# Mutating a nanobody against a halobacterial output domain

The starting design was a nanobody that sat across the strands of a halobacterial output domain-containing protein from Halobacteriales. Every binding statement here is a prediction from a modelled interface, with structures and outcomes computed rather than measured.

Target sequence: MDDYERVPVGDWSDVTEHLRELAEDGEVSESDEGIEITVGNATFLVTRDGRVSAEMPLHDFEDGEVEVLYFDHDRGAVRVENGDRSYEFRAPS

Starting nanobody: EVQLVESGGGVVQPGGSLRLSCVASRIDVSKSSQAWYRQTPGNQRDWLATIMPGGSTFYADSVKGRFTVSRDNAKNTVYLQMNSLRPEDTALYYCRDLISSYWGQGTLVTVSS

Predicted complex (target, then binder):
């Protein structure tokens, strides 16, 4: 079952907790203004003001004004939705 | 303490070019993401471009195709190449390391005939 857990960006402690879980043994860098995880060659960044950036071996994406992140830890994924746009970061296993 | 120092601003005519530099100390720019922002009086800082540790770059629609962010890891420096400048590009330009939350003092770009 592919159930994503909905995490508003405004719930910043929840965002950082979920991203640490998604990162597993990867690297996590965090400040008052943002959090960035690196797993293998993949990097996901979110700032408190809602800017999301991701780079993965095969694709990248960026979006501003993101309000909600959707996590699926069984798949190692976070989905980003903003209006009609939808993007997915998949942490390499 | 982390420092980011912007330079390269100045006065140019519309259609002109400038290259801004952001020299970092006490952080390794190759290990994090940096971004360029600009600010006009009475407004919030606008995001312009981001460069990620693996080299991926992203641009705001207003500057896409005209501005290029790059990084020289050996010089611990991030650049913003600005081409086809317009009067609406007049602003104070800042670089920022997105994780350490440090901002530079900014460098002024004025585009006017």
């Amino acid at each position: 079952m592919d159930d994503y857990e909905r995490v508003p960006v405004g719930d910043w402690s929840d965002v950082t907790e979920h991203l640490r879980e998604l990162a597993e043994d990867g690297e996590v860098s965090e400040s008052d203004e943002g959090i960035e995880i690196t797993v293998g060659n993949a990097t996901f960044l979110v700032t408190r003001d809602g800017r999301v950036s991701a780079e993965m071996p095969l694709h990248d994406f960026e979006d501003g004004e993101v309000e909600v992140l959707y996590f699926d830890h069984d798949r190692g994924a976070v989905r980003v939705e903003n209006g009609d746009r939808s993007y997915e970061f998949r942490a390499p296993s | 303490e982390v420092q980011l120092v912007e330079s390269g601003g100045g006065v140019v005519q519309p259609g002109g070019s400038l290259r801004l530099s952001c020299v970092a100390s006490r952080i390794d720019v190759s290990k994090s993401s940096q971004a360029w922002y600009r600010q006009t009086p009475g407004n919030q800082r606008d995001w312009l471009a981001t460069i990620m540790p693996g080299g991926s770059t992203f641009y705001a629609d207003s500057v896409k195709g005209r501005f290029t962010v790059s990084r020289d890891n050996a010089k611990n420096t991030v650049y913003l190449q600005m081409n086809s400048l317009r009067p609406e590009d007049t602003a104070l330009y800042y670089c920022r390391d997105l994780i350490s939350s440090y901002w530079g003092q900014g460098t002024l770009v004025t585009v006017s005939s």

Numbering is sequential along each chain. In CDR2, M52 lay against target T43, S53, A54 and E55, while G54 and S56 hydrogen-bonded to target E55. CDR1's S33 bonded to target E36. In CDR3, L98 met target L45, and R96 paired with target E33.

## Round 1: F to S at position 58

This mutation was expected to make little difference and was not kept. The ring had touched target S53, D60, F61 and E62, whereas serine reached only E62. New polar contacts elsewhere may have compensated.

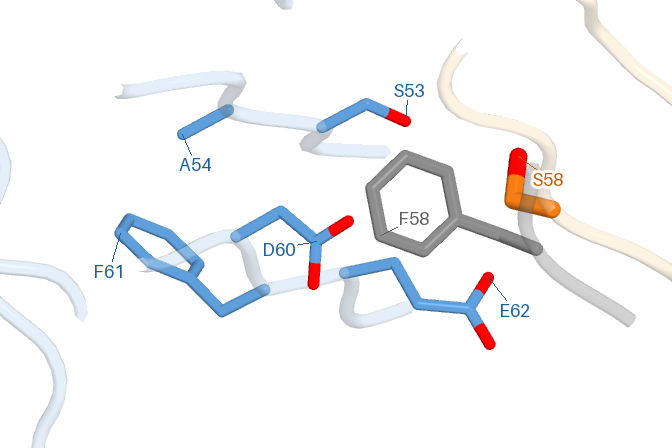
F to S at position 58 (old side chain gray, new orange), with target S53, A54 and D60 to E62 in blue. Only one of the repeated predictions is pictured each time, with dashes for its possible hydrogen bonds; the description keeps to bonds found in a majority of the models.

## Round 2: S to T at positions 32 and 33, I to V at position 99

Together these were expected to help greatly, and the variant became the current lead. T33 kept the bond to target E36 and, with its extra methyl group, reached target L45. The smaller V99 settled against target S29, E30 and G34, with a backbone hydrogen bond to S31. T32 stayed peripheral. Closer packing was a plausible cause, though no mutation was isolated.

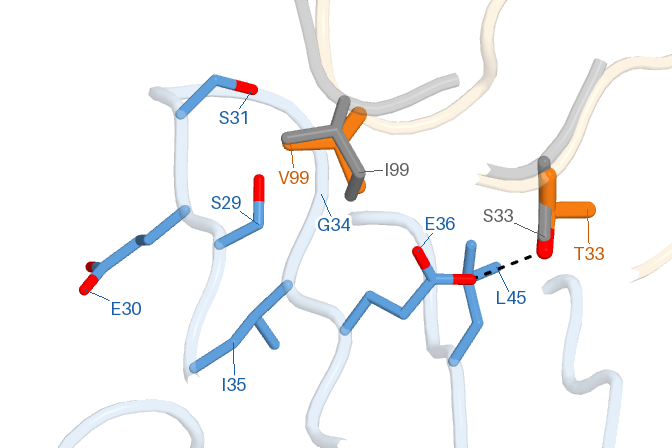
I to V at position 99 and S to T at 33, with target S29, S31, E36 and L45.

## Round 3: G to L at position 54, S to D at position 56

The pair was expected to hurt badly. L54 added packing against target E55, but D56 replaced serine's side-chain hydrogen bonds to target E55 and D60 with a nearby negative charge, suggesting repulsion.

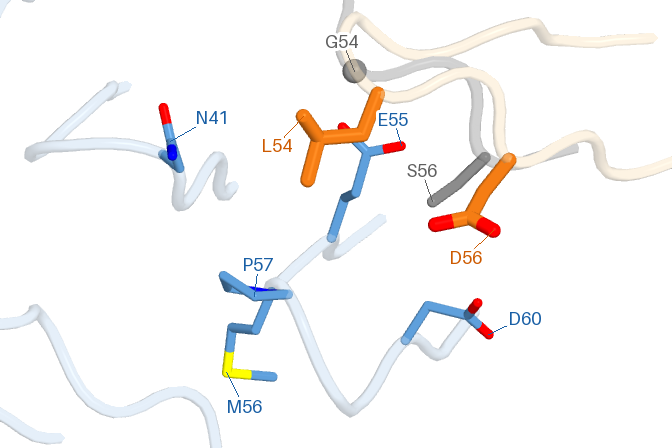
G to L at position 54 and S to D at 56, near target E55 and D60.

## Round 4: M to E at position 52, P to Y at position 53

These mutations were expected to hurt severely, and no reliable pose emerged. Glutamate may have been repelled by target E55, where methionine had packed, and tyrosine may have crowded target T43.

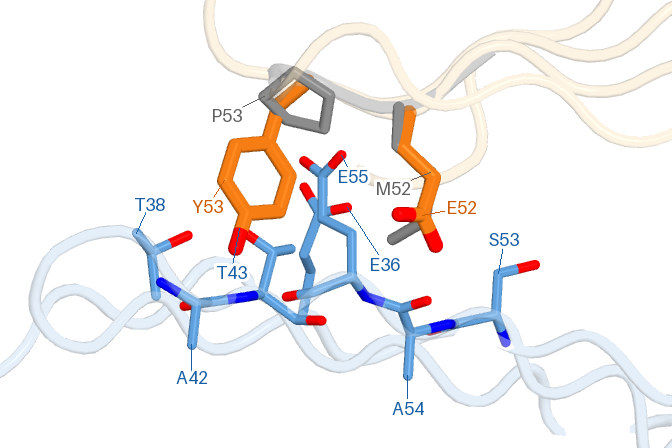
M to E at position 52 and P to Y at 53, overlaid on the earlier pose near target T43 and E55.

## Round 5: T to N at position 32, M to Y at position 52

Predicted binding suffered greatly, and the nanobody could not be placed confidently. T32 had only grazed target E36, so a rigid ring in place of the flexible M52 seemed the likelier problem.

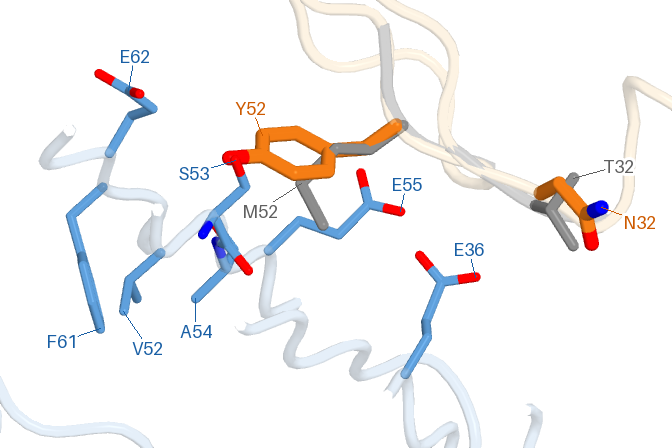
T to N at position 32 and M to Y at 52, overlaid on the earlier pose near target E36 and S53 to E55.

## Round 6: M to S at position 52

On its own, this mutation was expected to hurt greatly. The pose was uncertain, but a short, polar serine probably could not cover target T43, S53, A54 and E55 as methionine had.

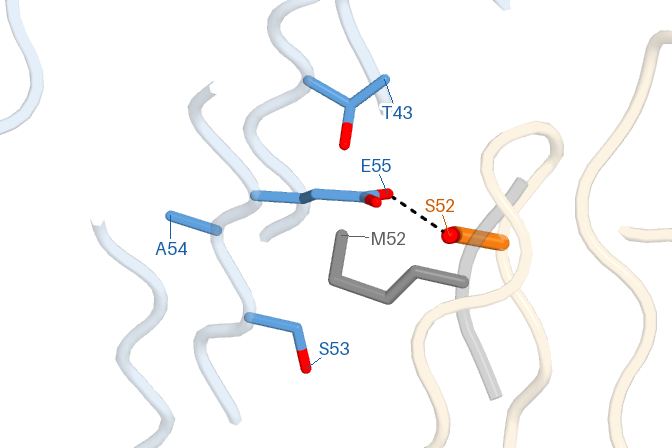
M to S at position 52, with target T43 and S53 to E55.

## Round 7: S to K at position 56

Lysine was expected to hurt. It formed a salt bridge with target D60 but gave up serine's side-chain hydrogen bonds to E55 and D60. Opposite charge apparently did not replace a small, well-placed hydroxyl.

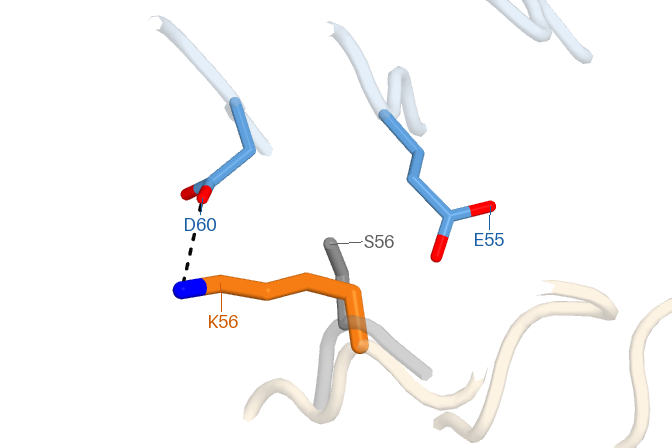
S to K at position 56, beside target E55 and D60.

## Round 8: S to H at position 56, R to S at position 96, L to I at position 98

The combination was expected to hurt markedly. H56 bonded to target D60 but lost the side-chain bond to E55. S96 lost arginine's faint contact with target E33, while I98 still met target L45. Their separate effects were unresolved.

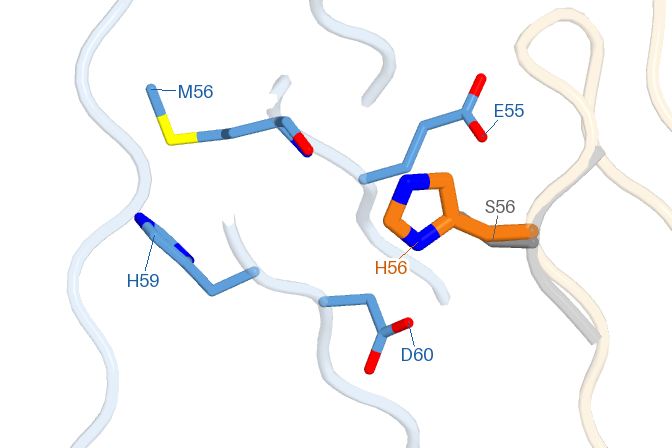
S to H at position 56, beside target E55 and D60.

## Round 9: M to Q at position 52, S to G at position 56, L to A at position 98

All three together were expected to hurt badly, leaving no dependable pose. They plausibly weakened methionine's packing, serine's hydrogen bonding and leucine's contact with target L45 at once.

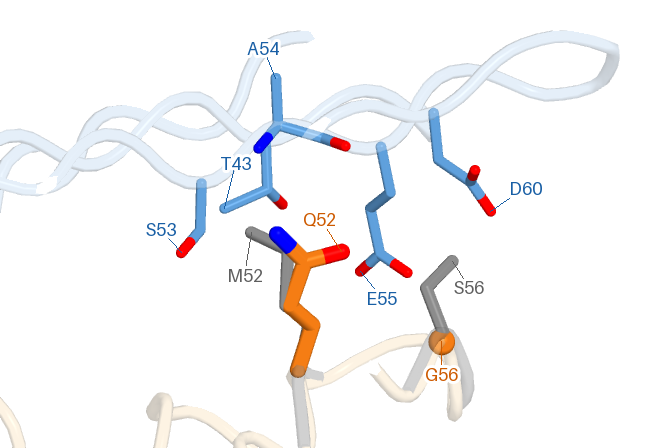
M to Q at position 52 and S to G at 56, overlaid on the earlier pose near target T43, E55 and D60.

## Round 10: G to N at position 54

Asparagine was expected to hurt greatly. Glycine's backbone had bonded to target E55, but without a trustworthy new pose, the contacts could not explain the loss.

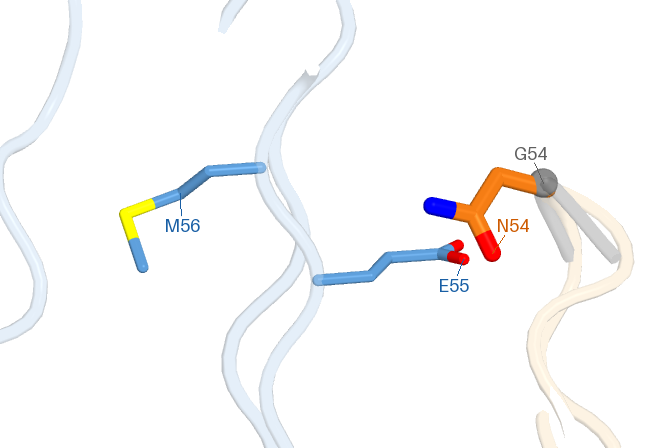
G to N at position 54, overlaid on the earlier pose near target E55 and M56.

## Round 11: S to G at position 56, F to L at position 58

This pair was expected to hurt severely, and its placement was uncertain. Because position 58 had tolerated serine earlier, losing the S56 hydroxyl beside target E55 and D60 may have mattered more.

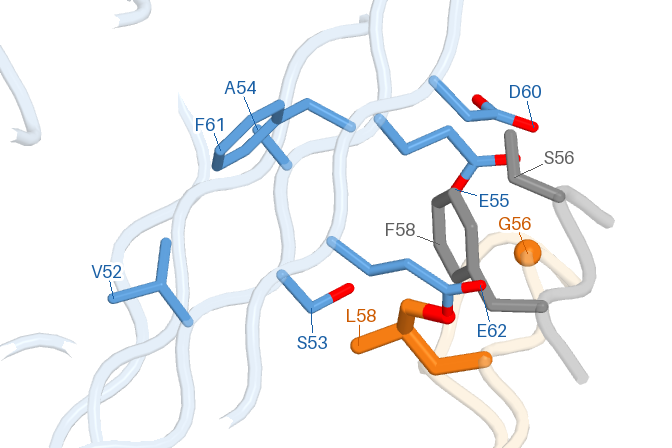
S to G at position 56 and F to L at 58, with target E55 and D60 to E62.

## Round 12: G to S at position 55

Serine was expected to hurt. Both residues merely brushed target E55, so contacts offered no explanation; the loop may have needed glycine's backbone freedom.

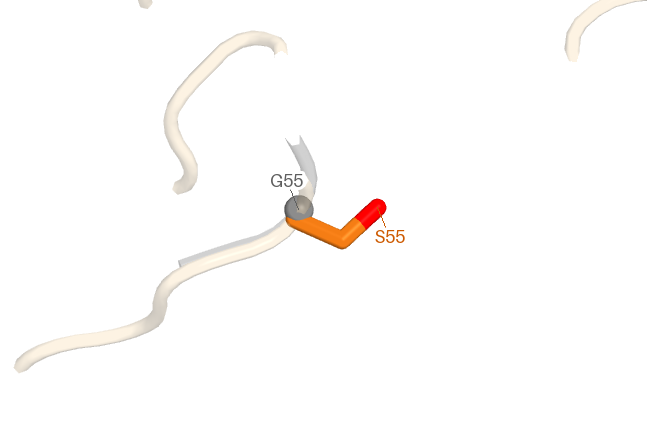
G to S at position 55, with no target residue near enough to draw.

## Round 13: T to A at position 33, R to K at position 96, S to I at position 101

These were expected to hurt substantially. A33 had a backbone bond to target E36 but lost threonine's packing on L45, a possible cause. K96 made only glancing contacts, and position 101 shifted from target E33 to S31.

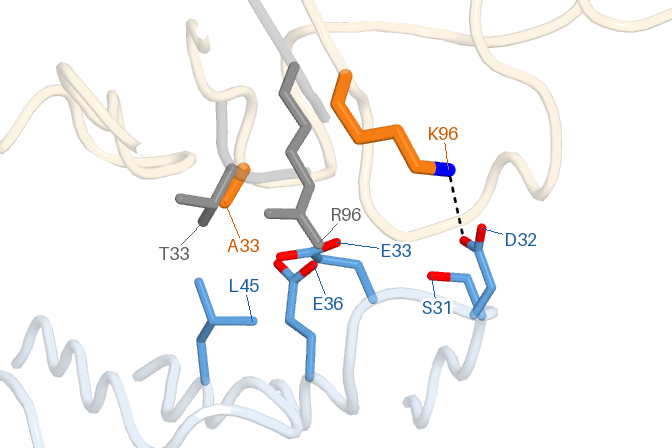
T to A at position 33 and R to K at 96, with target E33, E36 and L45.

## Round 14: T to N at position 32, T to H at position 33, L to Y at position 98

Predicted binding was badly hurt, with no convincing pose. T33 and L98 had both rested on target L45, where two rings may have been too bulky.

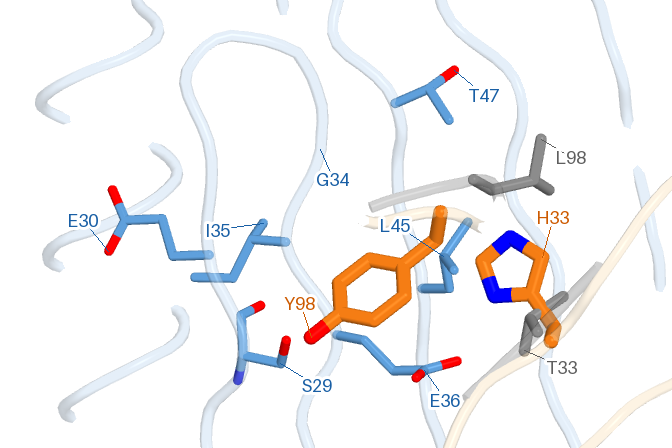
T to H at position 33 and L to Y at 98, overlaid on the earlier pose near target E36 and L45.

## Round 15: M to T at position 52, S to R at position 56, L to N at position 98

The set was expected to hurt greatly and gave no reliable placement. Polar residues replaced two hydrophobic ones, probably weakening the packing around target A54 and L45, while arginine displaced the hydroxyl beside target E55.

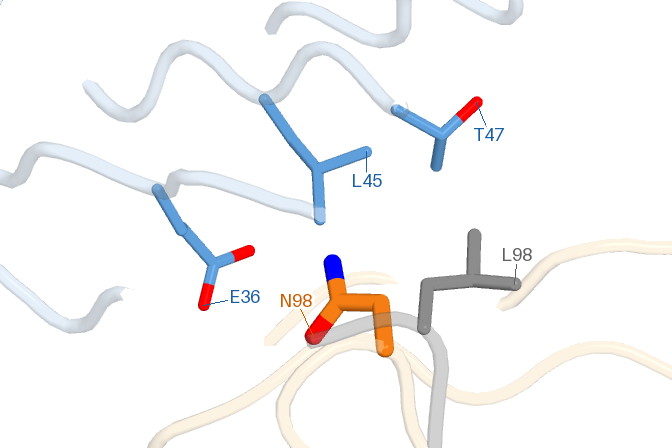
L to N at position 98, with target E36, L45 and T47.

## Round 16: S to G at position 101

Glycine was expected to help and joined the current lead. Contact with target E33 faded, but R96 gained a salt bridge to target D49, L98 reached target T47, and P53 met target E36. The nanobody may have settled more favorably, although S56 lost its hold on target D60.

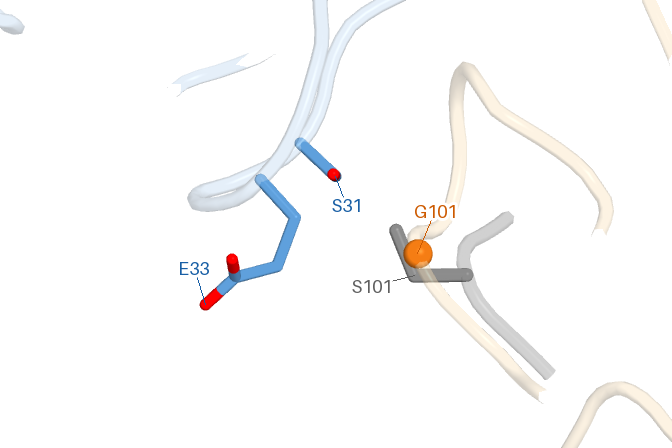
S to G at position 101, near target S31 and E33.

## Round 17: T to S at position 32, P to T at position 53, L to F at position 98

Jointly, these were expected to hurt badly. F98 spread over target E33 to E36 and kept L45 but left T47. T53 lost proline's packing on target E36 and T43, S32 made no stable contact, and the bridge to target D49 disappeared. The ring's wider reach apparently did not compensate.

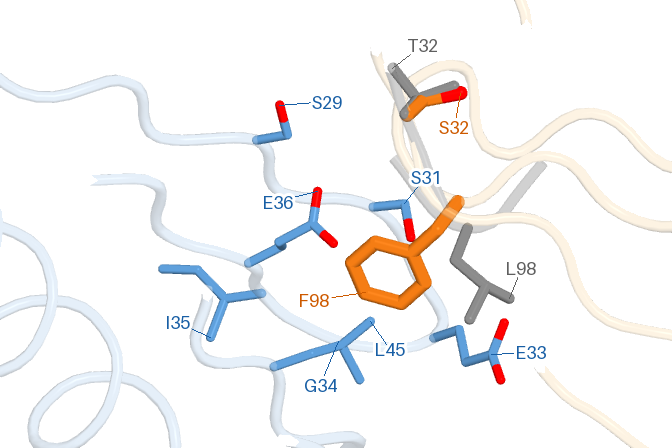
T to S at position 32 and L to F at 98, with the old binder overlaid on the new pose near target E36 and L45.

## Round 18: G to Q at position 54, F to M at position 58

The pair was expected to help, and both entered the current lead. Q54 kept the backbone bond to target E55 and added packing on N41 and E55. M58 retained the ring's contacts with target D60 to E62, while binder W47 and T50 gained hydrogen bonds to target E62. Either mutation could have been responsible.

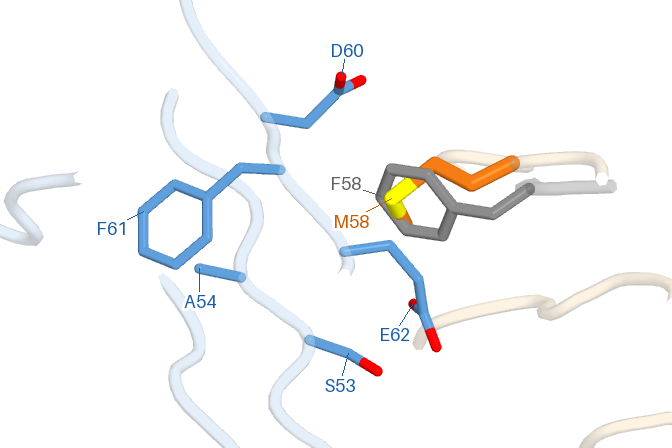
F to M at position 58, with target D60 to E62.

## Round 19: K to L at position 31, T to Y at position 32, G to H at position 101

These mutations were expected to hurt greatly. All three positions had little target contact before or after. Binder W47 and T50 lost their bonds to target E62, suggesting an indirect cost despite new polar contacts elsewhere.

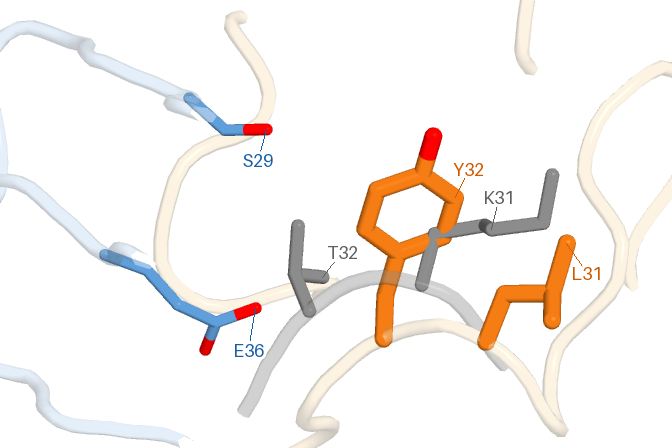
K to L at position 31 and T to Y at 32, near target S29 and E36.

## The final design and what the target favored

The best design came from round 18 and carried T32, T33, Q54, M58, V99 and G101. It had a confidently modelled interface and was predicted to bind far better than the start.

Final nanobody: EVQLVESGGGVVQPGGSLRLSCVASRIDVSKTTQAWYRQTPGNQRDWLATIMPQGSTMYADSVKGRFTVSRDNAKNTVYLQMNSLRPEDTALYYCRDLVSGYWGQGTLVTVSS

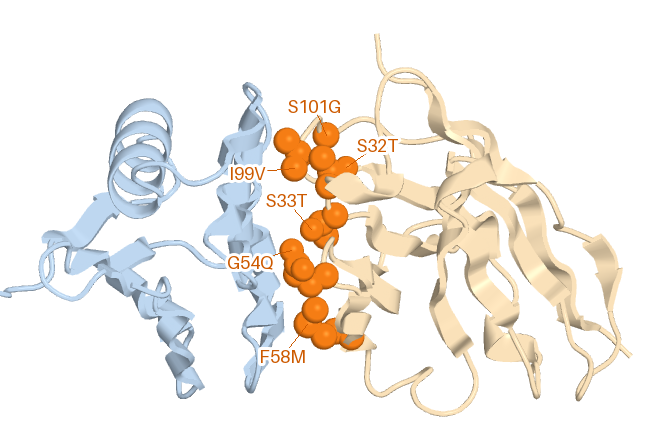
The final complex, with the target pale blue, the binder pale orange and mutated side chains as orange spheres.

In CDR2, the predictions favored a flexible, hydrophobic methionine at 52 across target T43 and S53 to E55, glycine at 55, and a small hydroxyl at 56 bonding to target E55. Glutamine at 54 and methionine at 58 were favored as a pair, with W47 and T50 engaging target E62. Elsewhere, they favored threonine at 33 between target E36 and L45, leucine at 98 on target L45, a compact valine at 99 beside target S29 to S31, and glycine at 101, which accompanied R96's bridge to target D49.

They disfavored replacing M52 or S56, even with a charge complementary to this acidic surface, and placing asparagine at 54. Rings at 33 or 98 also fared poorly, though they were tried only alongside other mutations.